Our target is a DUF6457 domain-containing protein from Actinomycetota, possibly just one domain of it. The site is a largely helical surface, where hydrophobic side chains lie among a few charged ones.

Here is the target: MDNWIDELARSLGEVPLTSAEMSRLLDAAGDVAHRVERKMTPLSTFVIGCAVGRTLAGGVERTEALNDALGRLEALLPPATPDNT

And here is our starting point, a 94-residue minibinder: MSGSAFAAFAAALALMDDDFDDESLELLKELAKGNPEYKANLKKTAEVFKALKEKADSSSDSDSDSDLKSMLNDDMLEKMDKFIKVAEEVFEDS

Co-folded model of the target and the binder:
């Protein structure tokens, strides 16, 4: 399963996603599916990818760029679940 | 450049979702219309998907170390073809 994403990264000349990065993206997709609509999930994932790429072009580290994009997504979602701290 | 890479990762994850269908593709097409950054990301992603398909066809010669052919089953290849078609339509509507 992870090999498909690794081959994609190699084709782009990029570093593959870590397990943590993949988990964060899947968690965000699940949040969109449950709190918005399931059919918005692929659009949200694509937009997040574009936002991360734009932030990387600005010189931000990849993990921080991903965290920034996901934080912006969380700010738009209704807080249905995350108060379990 | 880096933006195209992450958009391609995101598109790959979206293709693996059972909810990804023709309606999802139409919404993605509408999202990209009028946005040069999203159009560029779709184009790059489509080029990568085409390259992966061609690599999988060439891998039938059994020279590759990767099991790319086994990872790209008929369902995934069909979804990749639909994505490529949408990306081309976005450029035609420019």
């Amino acid at each position: 399963m992870d090999n498909w994403i690794d081959e994609l990264a190699r084709s782009l000349g990029e570093v593959p996603l870590t397990s943590a990065e993949m988990s964060r993206l899947l968690d965000a997709a699940g949040d969109v599916a449950h709190r918005v609509e399931r059919k918005m999930t692929p659009l949200s994932t694509f937009v997040i990818g574009c936002a991360v790429g734009r932030t990387l072009a600005g010189g931000v580290e990849r993990t921080e760029a991903l965290n920034d994009a996901l934080g912006r997504l969380e700010a738009l979602l209704p807080p249905a679940t995350p108060d379990n701290t | 450049m880096s933006g195209s890479a992450f958009a391609a990762f995101a598109a790959a994850l979206a293709l693996m979702d059972d909810d990804f269908d023709d309606e999802s593709l139409e919404l993605l097409k509408e999202l990209a219309k009028g946005n040069p950054e999203y159009k560029a990301n779709l184009k790059k992603t489509a080029e990568v998907f085409k390259a992966l398909k061609e690599k999988a066809d060439s891998s039938s010669d059994s020279d590759s170390d990767s099991d790319l052919k086994s990872m790209l089953n008929d369902d995934m290849l069909e979804k990749m073809d639909k994505f490529i078609k949408v990306a081309e339509e976005v450029f035609e509507d420019s």

Every structure and every change in binding you will meet is a computed prediction, and none has been observed in an experiment. All mutations are in the binder, and each trial starts from the best design so far.

## Trial 1: Ser2, Ala7 and Tyr38

We begin with S2H/A7N/Y38M. Binder Ser2 grazes the target, Ala7 touches target Phe46, and Tyr38 covers target Phe46, Val47 and Cys50. Swapped into the starting design, the change is predicted to impair binding, so we leave it. The model cannot place this variant reliably. Losing a ring and adding a polar group beside target Phe46 could both hurt.

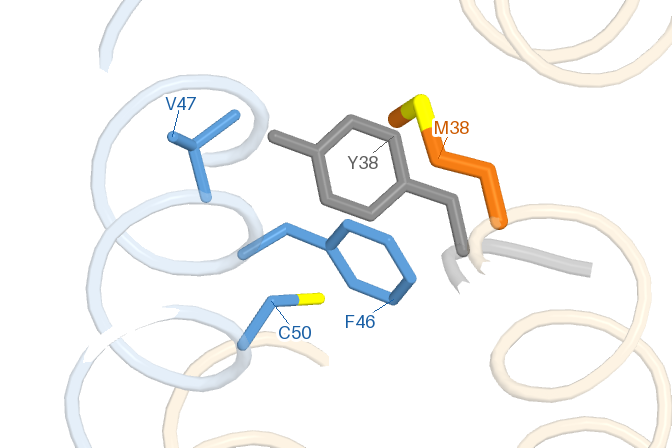
Y38M near target Phe46, Val47 and Cys50, with the old side chain gray, the new one orange and target residues blue. Dashes in these pictures mark polar contacts in a single prediction; only those that persist from model to model count as bonds in the text.

## Trial 2: Ala7, Phe20 and Asn41

Next is A7G/F20W/N41L. Binder Ala7 and Asn41 both meet target Phe46, while Phe20 rests on target Pro42. Engineered into the same design, these mutations are expected to loosen binding, and we drop them. Again the placement is uncertain. Glycine may weaken the helix, or tryptophan may not fit.

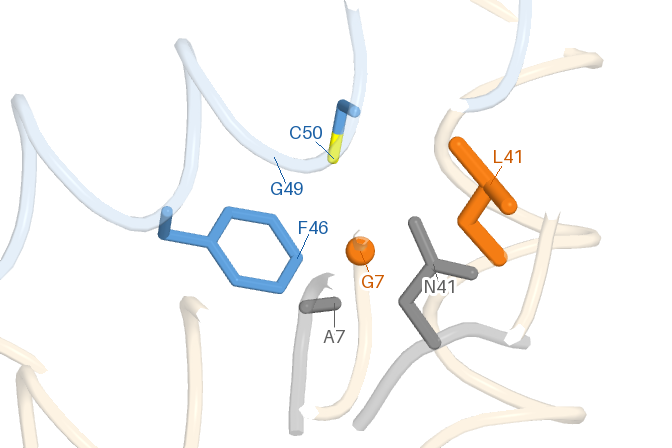
A7G and N41L beside target Phe46, Gly49 and Cys50.

## Trial 3: Asp17

D17R replaces an aspartate in the binder's first helix that only brushes target Thr41. Introduced alone, it gives improved predicted affinity, and we carry it forward. The arginine lies against target Ala29 and Thr41, so its longer reach probably helps. Nearby, binder Ser24 gains a hydrogen bond to the backbone of target Lys39, though binder Asp19 loses its salt bridge to target Arg38.

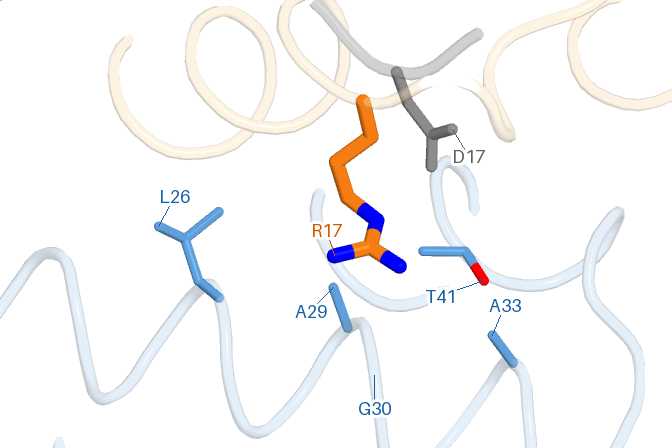
D17R with target Leu26, Ala29 and Thr41.

## Trial 4: Leu42

Binder Leu42, in the third helix, leans on target Phe46. For L42R, computed binding is far lower, so leucine stays. No dependable arrangement emerges, but a charge is probably costly in this hydrophobic setting.

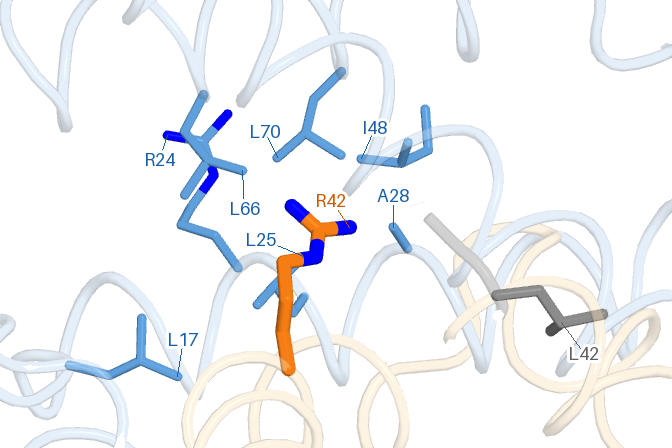
L42R laid onto the earlier design's pose, with target residues including Leu17, Arg24 and Leu25.

## Trial 5: Asp67

D67Q removes a charge that sits in marginal contact with target Met1. Swapped into the best design so far, it hardly alters predicted binding and is not kept. The glutamine is just as peripheral, which probably explains why.

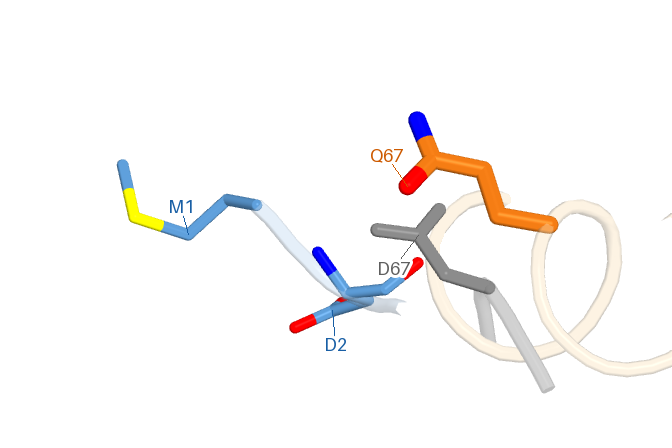
D67Q near target Met1 and Asp2.

## Trial 6: Ala11, Leu28 and Leu52

Now consider A11T/L28Y/L52K. Binder Ala11 has no regular partner, Leu28 touches target Leu43 and Phe46, and Leu52 touches target Trp4, Glu7 and Leu8. Together, the mutations loosen binding in the model, and we discard them. The complex is too uncertain to read, although making two hydrophobic contacts more polar is a plausible cost.

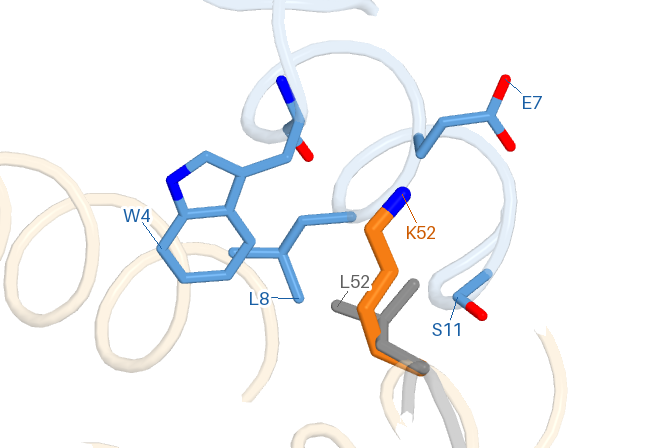
L52K laid onto the earlier design's pose, beside target Trp4, Glu7 and Leu8.

## Trial 7: Ala7, Ser24 and Leu42

In A7E/S24L/L42N, binder Ala7 and Leu42 both start against target Phe46, and Ser24 bonds to the backbone of target Lys39. Predicted affinity is severely compromised, so we move on. With no trustworthy structure, we can only suspect the polar groups beside target Phe46 or the bulk replacing serine.

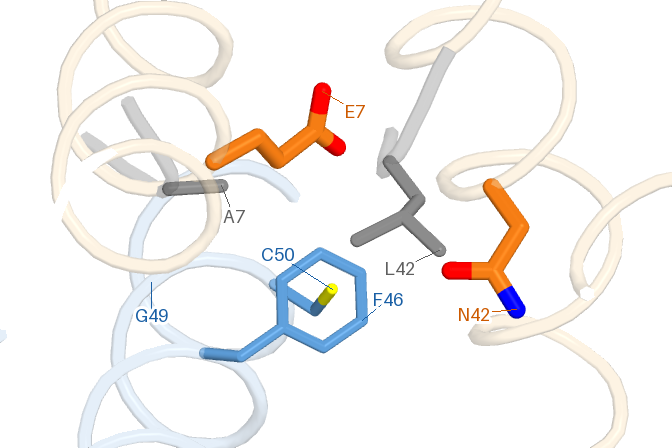
A7E and L42N near target Phe46, Gly49 and Cys50.

## Trial 8: Phe9

Binder Phe9 nestles among target Leu8, Ala9, Leu12 and Leu17. For F9I, modelled binding is steady, and we keep phenylalanine. Isoleucine reaches the same residues, suggesting that this pocket does not need an aromatic ring.

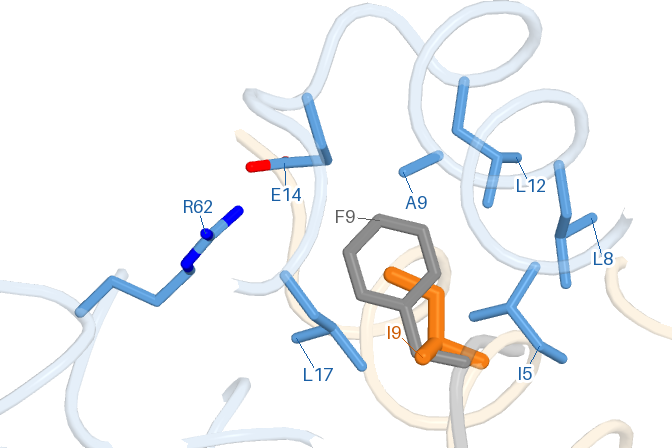
F9I among target Leu8, Ala9, Leu12 and Leu17.

## Trial 9: Phe9, Arg17 and Val48

F9W/R17M/V48L revisits that pocket, along with binder Arg17, on target Ala29 and Thr41, and binder Val48, on target Leu8 and Leu12. The change leaves predicted binding about the same and is not adopted. Tryptophan trades target Leu12 for Ile5 and Pro16, methionine adds target Pro42 and Thr45, and leucine keeps valine's partners. Binder Ser24 loses its hydrogen bond, so gains and losses may cancel.

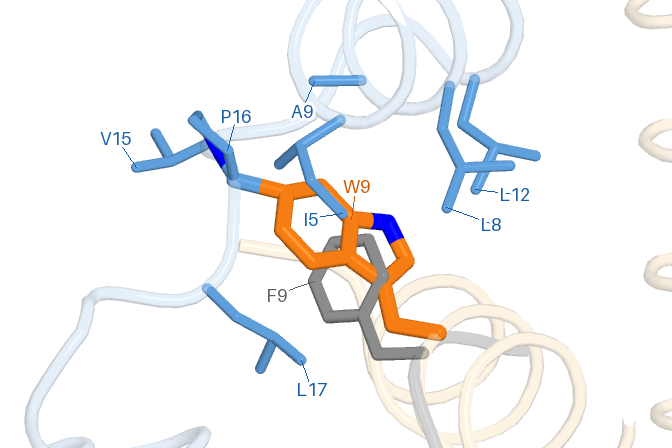
F9W with target Ile5, Leu8, Pro16 and Leu17.

## Trial 10: Ser24

S24E changes the serine that touches target Pro42 and bonds to the backbone of target Lys39. Engineered into the best design so far, it is predicted to loosen binding greatly, and serine stays. The model finds no convincing placement. Despite the target's positive charges nearby, glutamate may simply be too long.

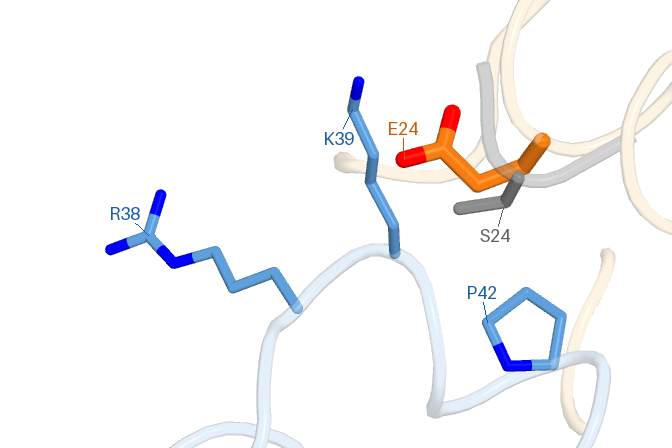
S24E beside target Arg38, Lys39 and Pro42.

## Trial 11: Phe6, Ala10 and Asp67

Here we have F6W/A10G/D67K. Binder Phe6 contacts target Leu17, Leu25, Val52 and Leu66, Ala10 meets target Thr45, and Asp67 skims target Met1. Computed affinity is improved, and all three go forward. Tryptophan gives up target Leu25 but adds Glu21, Gly49, Leu56 and Arg62. Glycine's backbone hydrogen bonds to target Thr45, while lysine finds no lasting partner. A fuller pocket and a closer helix may both contribute.

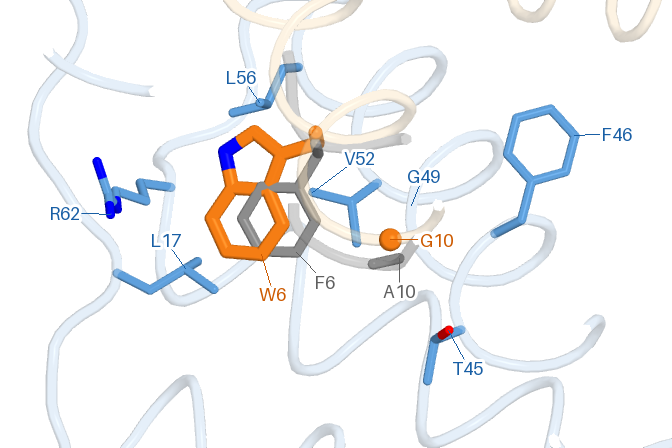
F6W and A10G with target Leu17, Thr45, Val52 and Leu56.

## Trial 12: Gly3, Met16 and Phe20

Binder Gly3 hovers near target Gly53, Met16 lies on target Trp4 and Ile5, and Phe20 on target Pro42. For G3A/M16E/F20L, predicted binding is higher, making this the best design so far. Alanine settles against target Gly53, leucine still covers target Pro42, and glutamate hydrogen bonds to target Trp4. Carboxylates pair well with the indole NH, but we cannot credit that bond alone.

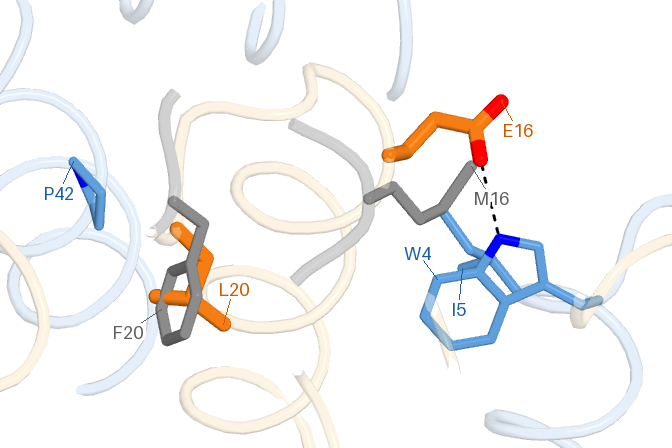
M16E and F20L with target Trp4, Ile5 and Pro42.

## Trial 13: Ala5, Ala12 and Lys55

Next comes A5I/A12Y/K55H. Binder Ala5 touches target Leu12 and Glu14, Ala12 touches target Trp4 and Ile5, and Lys55 forms a salt bridge with target Glu7. Swapped in, the change impairs modelled binding, and we set it aside. Histidine loses the bridge, isoleucine loses target Leu12, and tyrosine finds nothing new. The extra bulk apparently cannot repay those losses.

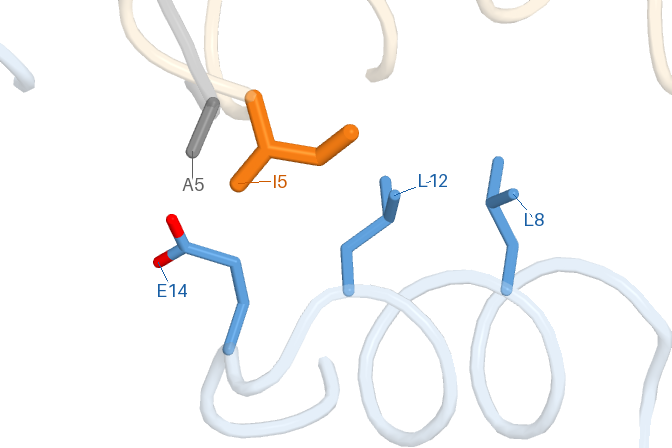
A5I near target Leu8, Leu12 and Glu14.

## Trial 14: Phe9, Leu15 and Glu37

With F9W/L15M/E37K, we change binder Phe9 in its pocket, Leu15 on target Trp4, and Glu37, which pairs with target Arg54. The mutations are expected to loosen binding sharply and are dropped. Tryptophan and methionine both keep contact, but lysine puts a positive charge beside the target's arginine. Since F9W was tolerated in trial 9, that repulsion is the likeliest culprit.

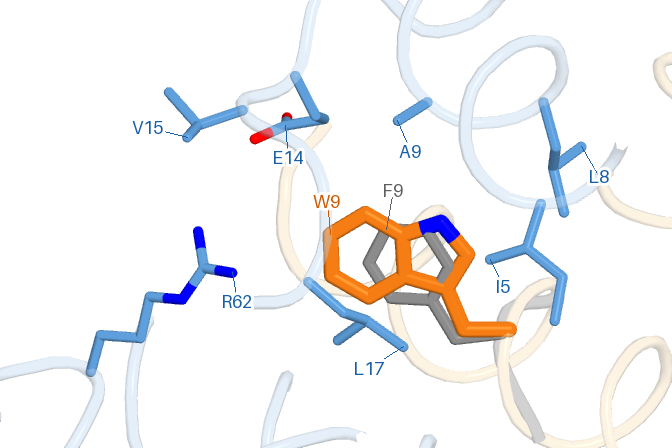
F9W among target Leu8, Ala9, Val15 and Leu17.

## Trial 15: Glu16, Ser24 and Leu28

E16L/S24H/L28I alters the binder's hydrogen bonding partners for target Trp4 and Lys39, plus the leucine spanning target Leu43 and Phe46. Predicted affinity is badly compromised, so none is kept. Leu16 cannot bond to target Trp4, and Ile28 loses target Phe46. His24 keeps the backbone bond, so any cost at that position may come from size.

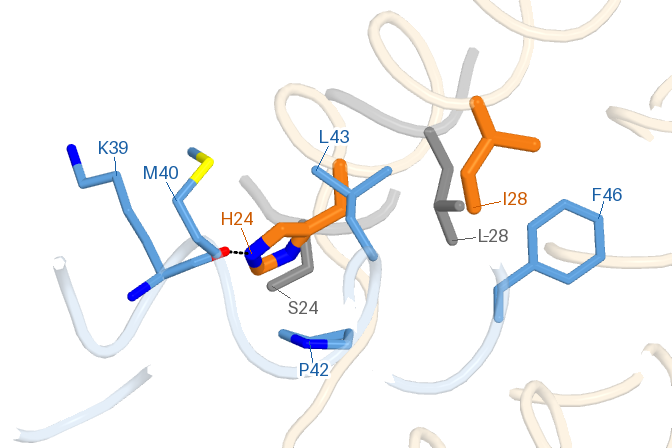
S24H and L28I with target Lys39, Pro42, Leu43 and Phe46.

## Trial 16: Tyr38, Leu42 and Val48

Binder Tyr38 and Leu42 share target Phe46, while Val48 meets target Leu8 and Leu12. For Y38I/L42M/V48T, computed binding is lower, and we keep the originals. Methionine and threonine retain their partners, but isoleucine scarcely reaches target Phe46, Val47 and Cys50. Losing the broad ring probably matters, as may the lost salt bridge between binder Lys55 and target Glu7.

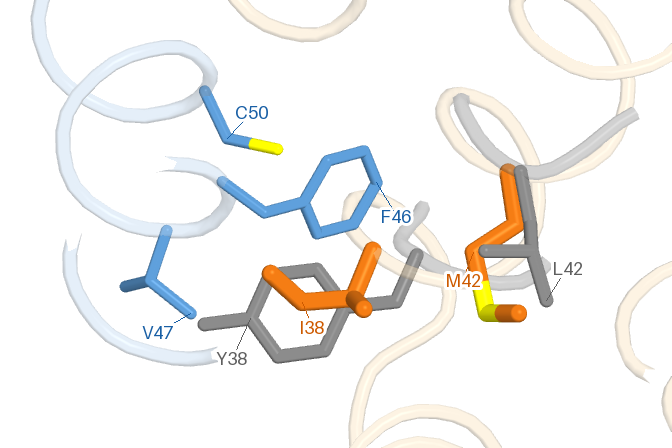
Y38I and L42M beside target Phe46, Val47 and Cys50.

## Trial 17: Ala12, Glu16 and Arg17

Now take A12V/E16K/R17L. Binder Ala12 and Glu16 both engage target Trp4, and Arg17 now lies along target Leu26 and Ala29. The change is predicted to impair binding heavily, and we leave it behind. Valine adds target Leu8, but lysine cannot accept the hydrogen bond, and leucine almost loses touch with the target. Position 17 seems to need length, which arginine and methionine both offer.

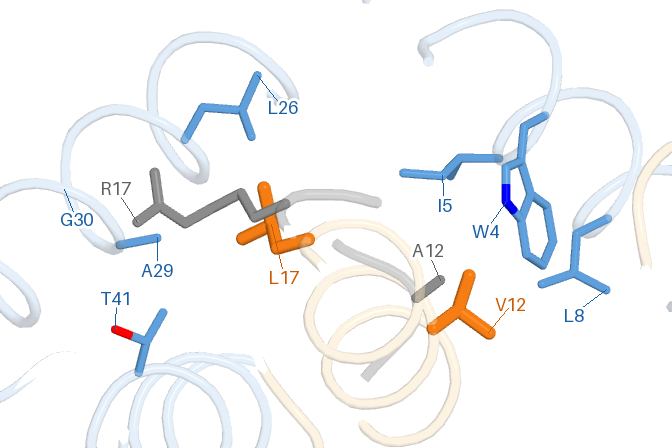
R17L and A12V with target Trp4, Leu8, Leu26 and Ala29.

## Trial 18: Ala11, Lys44 and Asp65

In A11I/K44A/D65V, binder Ala11 starts just at the edge of target Thr45 and Phe46, Lys44 touches target Leu12, and Asp65 has no regular partner. Engineered in, the mutations tighten predicted binding and are carried forward. Isoleucine reaches target Phe46, as does binder Leu31, while Ala44 and Val65 make no steady contact. Better burial of that ring is a likely reason, though no trial isolates it.

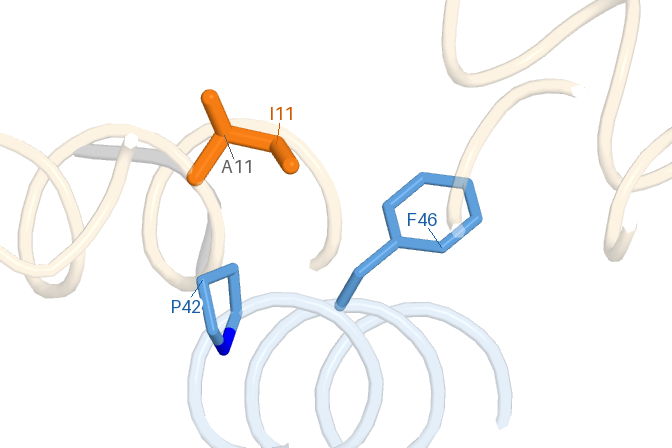
A11I with target Pro42 and Phe46.

## Trial 19: Ala8, Tyr38 and Val48

A8L/Y38Q/V48L changes binder Ala8, which brushes target Leu8 and Leu12, Val48, which sits against both, and Tyr38, on target Phe46, Val47 and Cys50. Modelled affinity is compromised, so these are not kept. Glutamine holds only target Phe46, probably too little to replace the ring. The new leucine at position 8 reaches target Leu8, but binder residues 9 and 48 lose it, hinting at crowding.

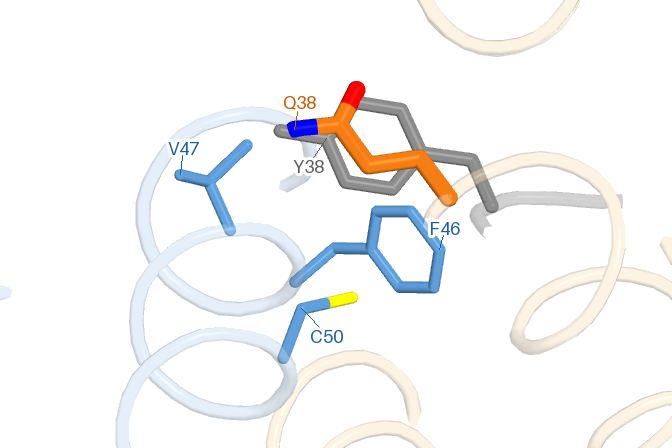
Y38Q near target Phe46, Val47 and Cys50.

## The final design

The best design overall comes from trial 18 and carries G3A/F6W/A10G/A11I/M16E/D17R/F20L/K44A/D65V/D67K. It is predicted to bind far better than the start, and the model is confident about its interface.

Here is its sequence: MSASAWAAFGIALALERDDLDDESLELLKELAKGNPEYKANLKATAEVFKALKEKADSSSDSDSVSKLKSMLNDDMLEKMDKFIKVAEEVFEDS

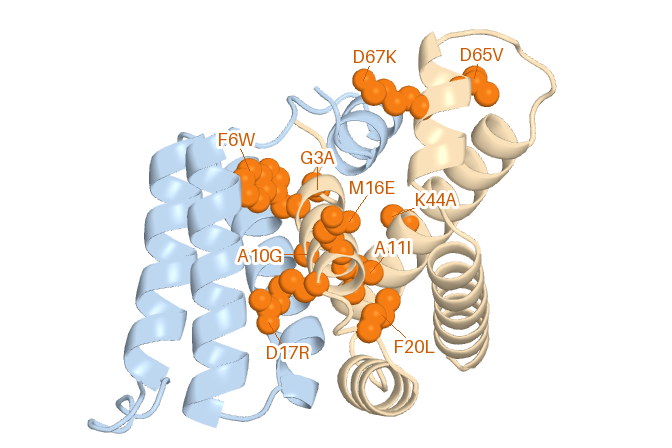
The final complex, with the target pale blue, the binder pale orange and side chains that differ from the start as orange spheres.

So what does this target want? The predictions favor hydrophobic cover for target Phe46, supplied by binder Ala7, Ile11, Leu28, Leu31, Tyr38 and Leu42. Target Trp4 and Leu8 anchor another cluster, including binder Phe49 and Leu52. Binder position 6 suits a large aromatic, while position 9 accepts different hydrophobic shapes. Around these, the predictions favor glycine at binder position 10, a hydrogen bond acceptor at 16, a long side chain at 17 and a small serine at 24, with binder Glu37 and Lys55 facing opposite charges on the target.

They argue against a charge at binder position 42, bulk at 24, a positive residue facing target Arg54, and giving up the ring at binder position 38. Only D17R improved the prediction as a lone mutation, and most of the other preferences are inferred from mutations made together.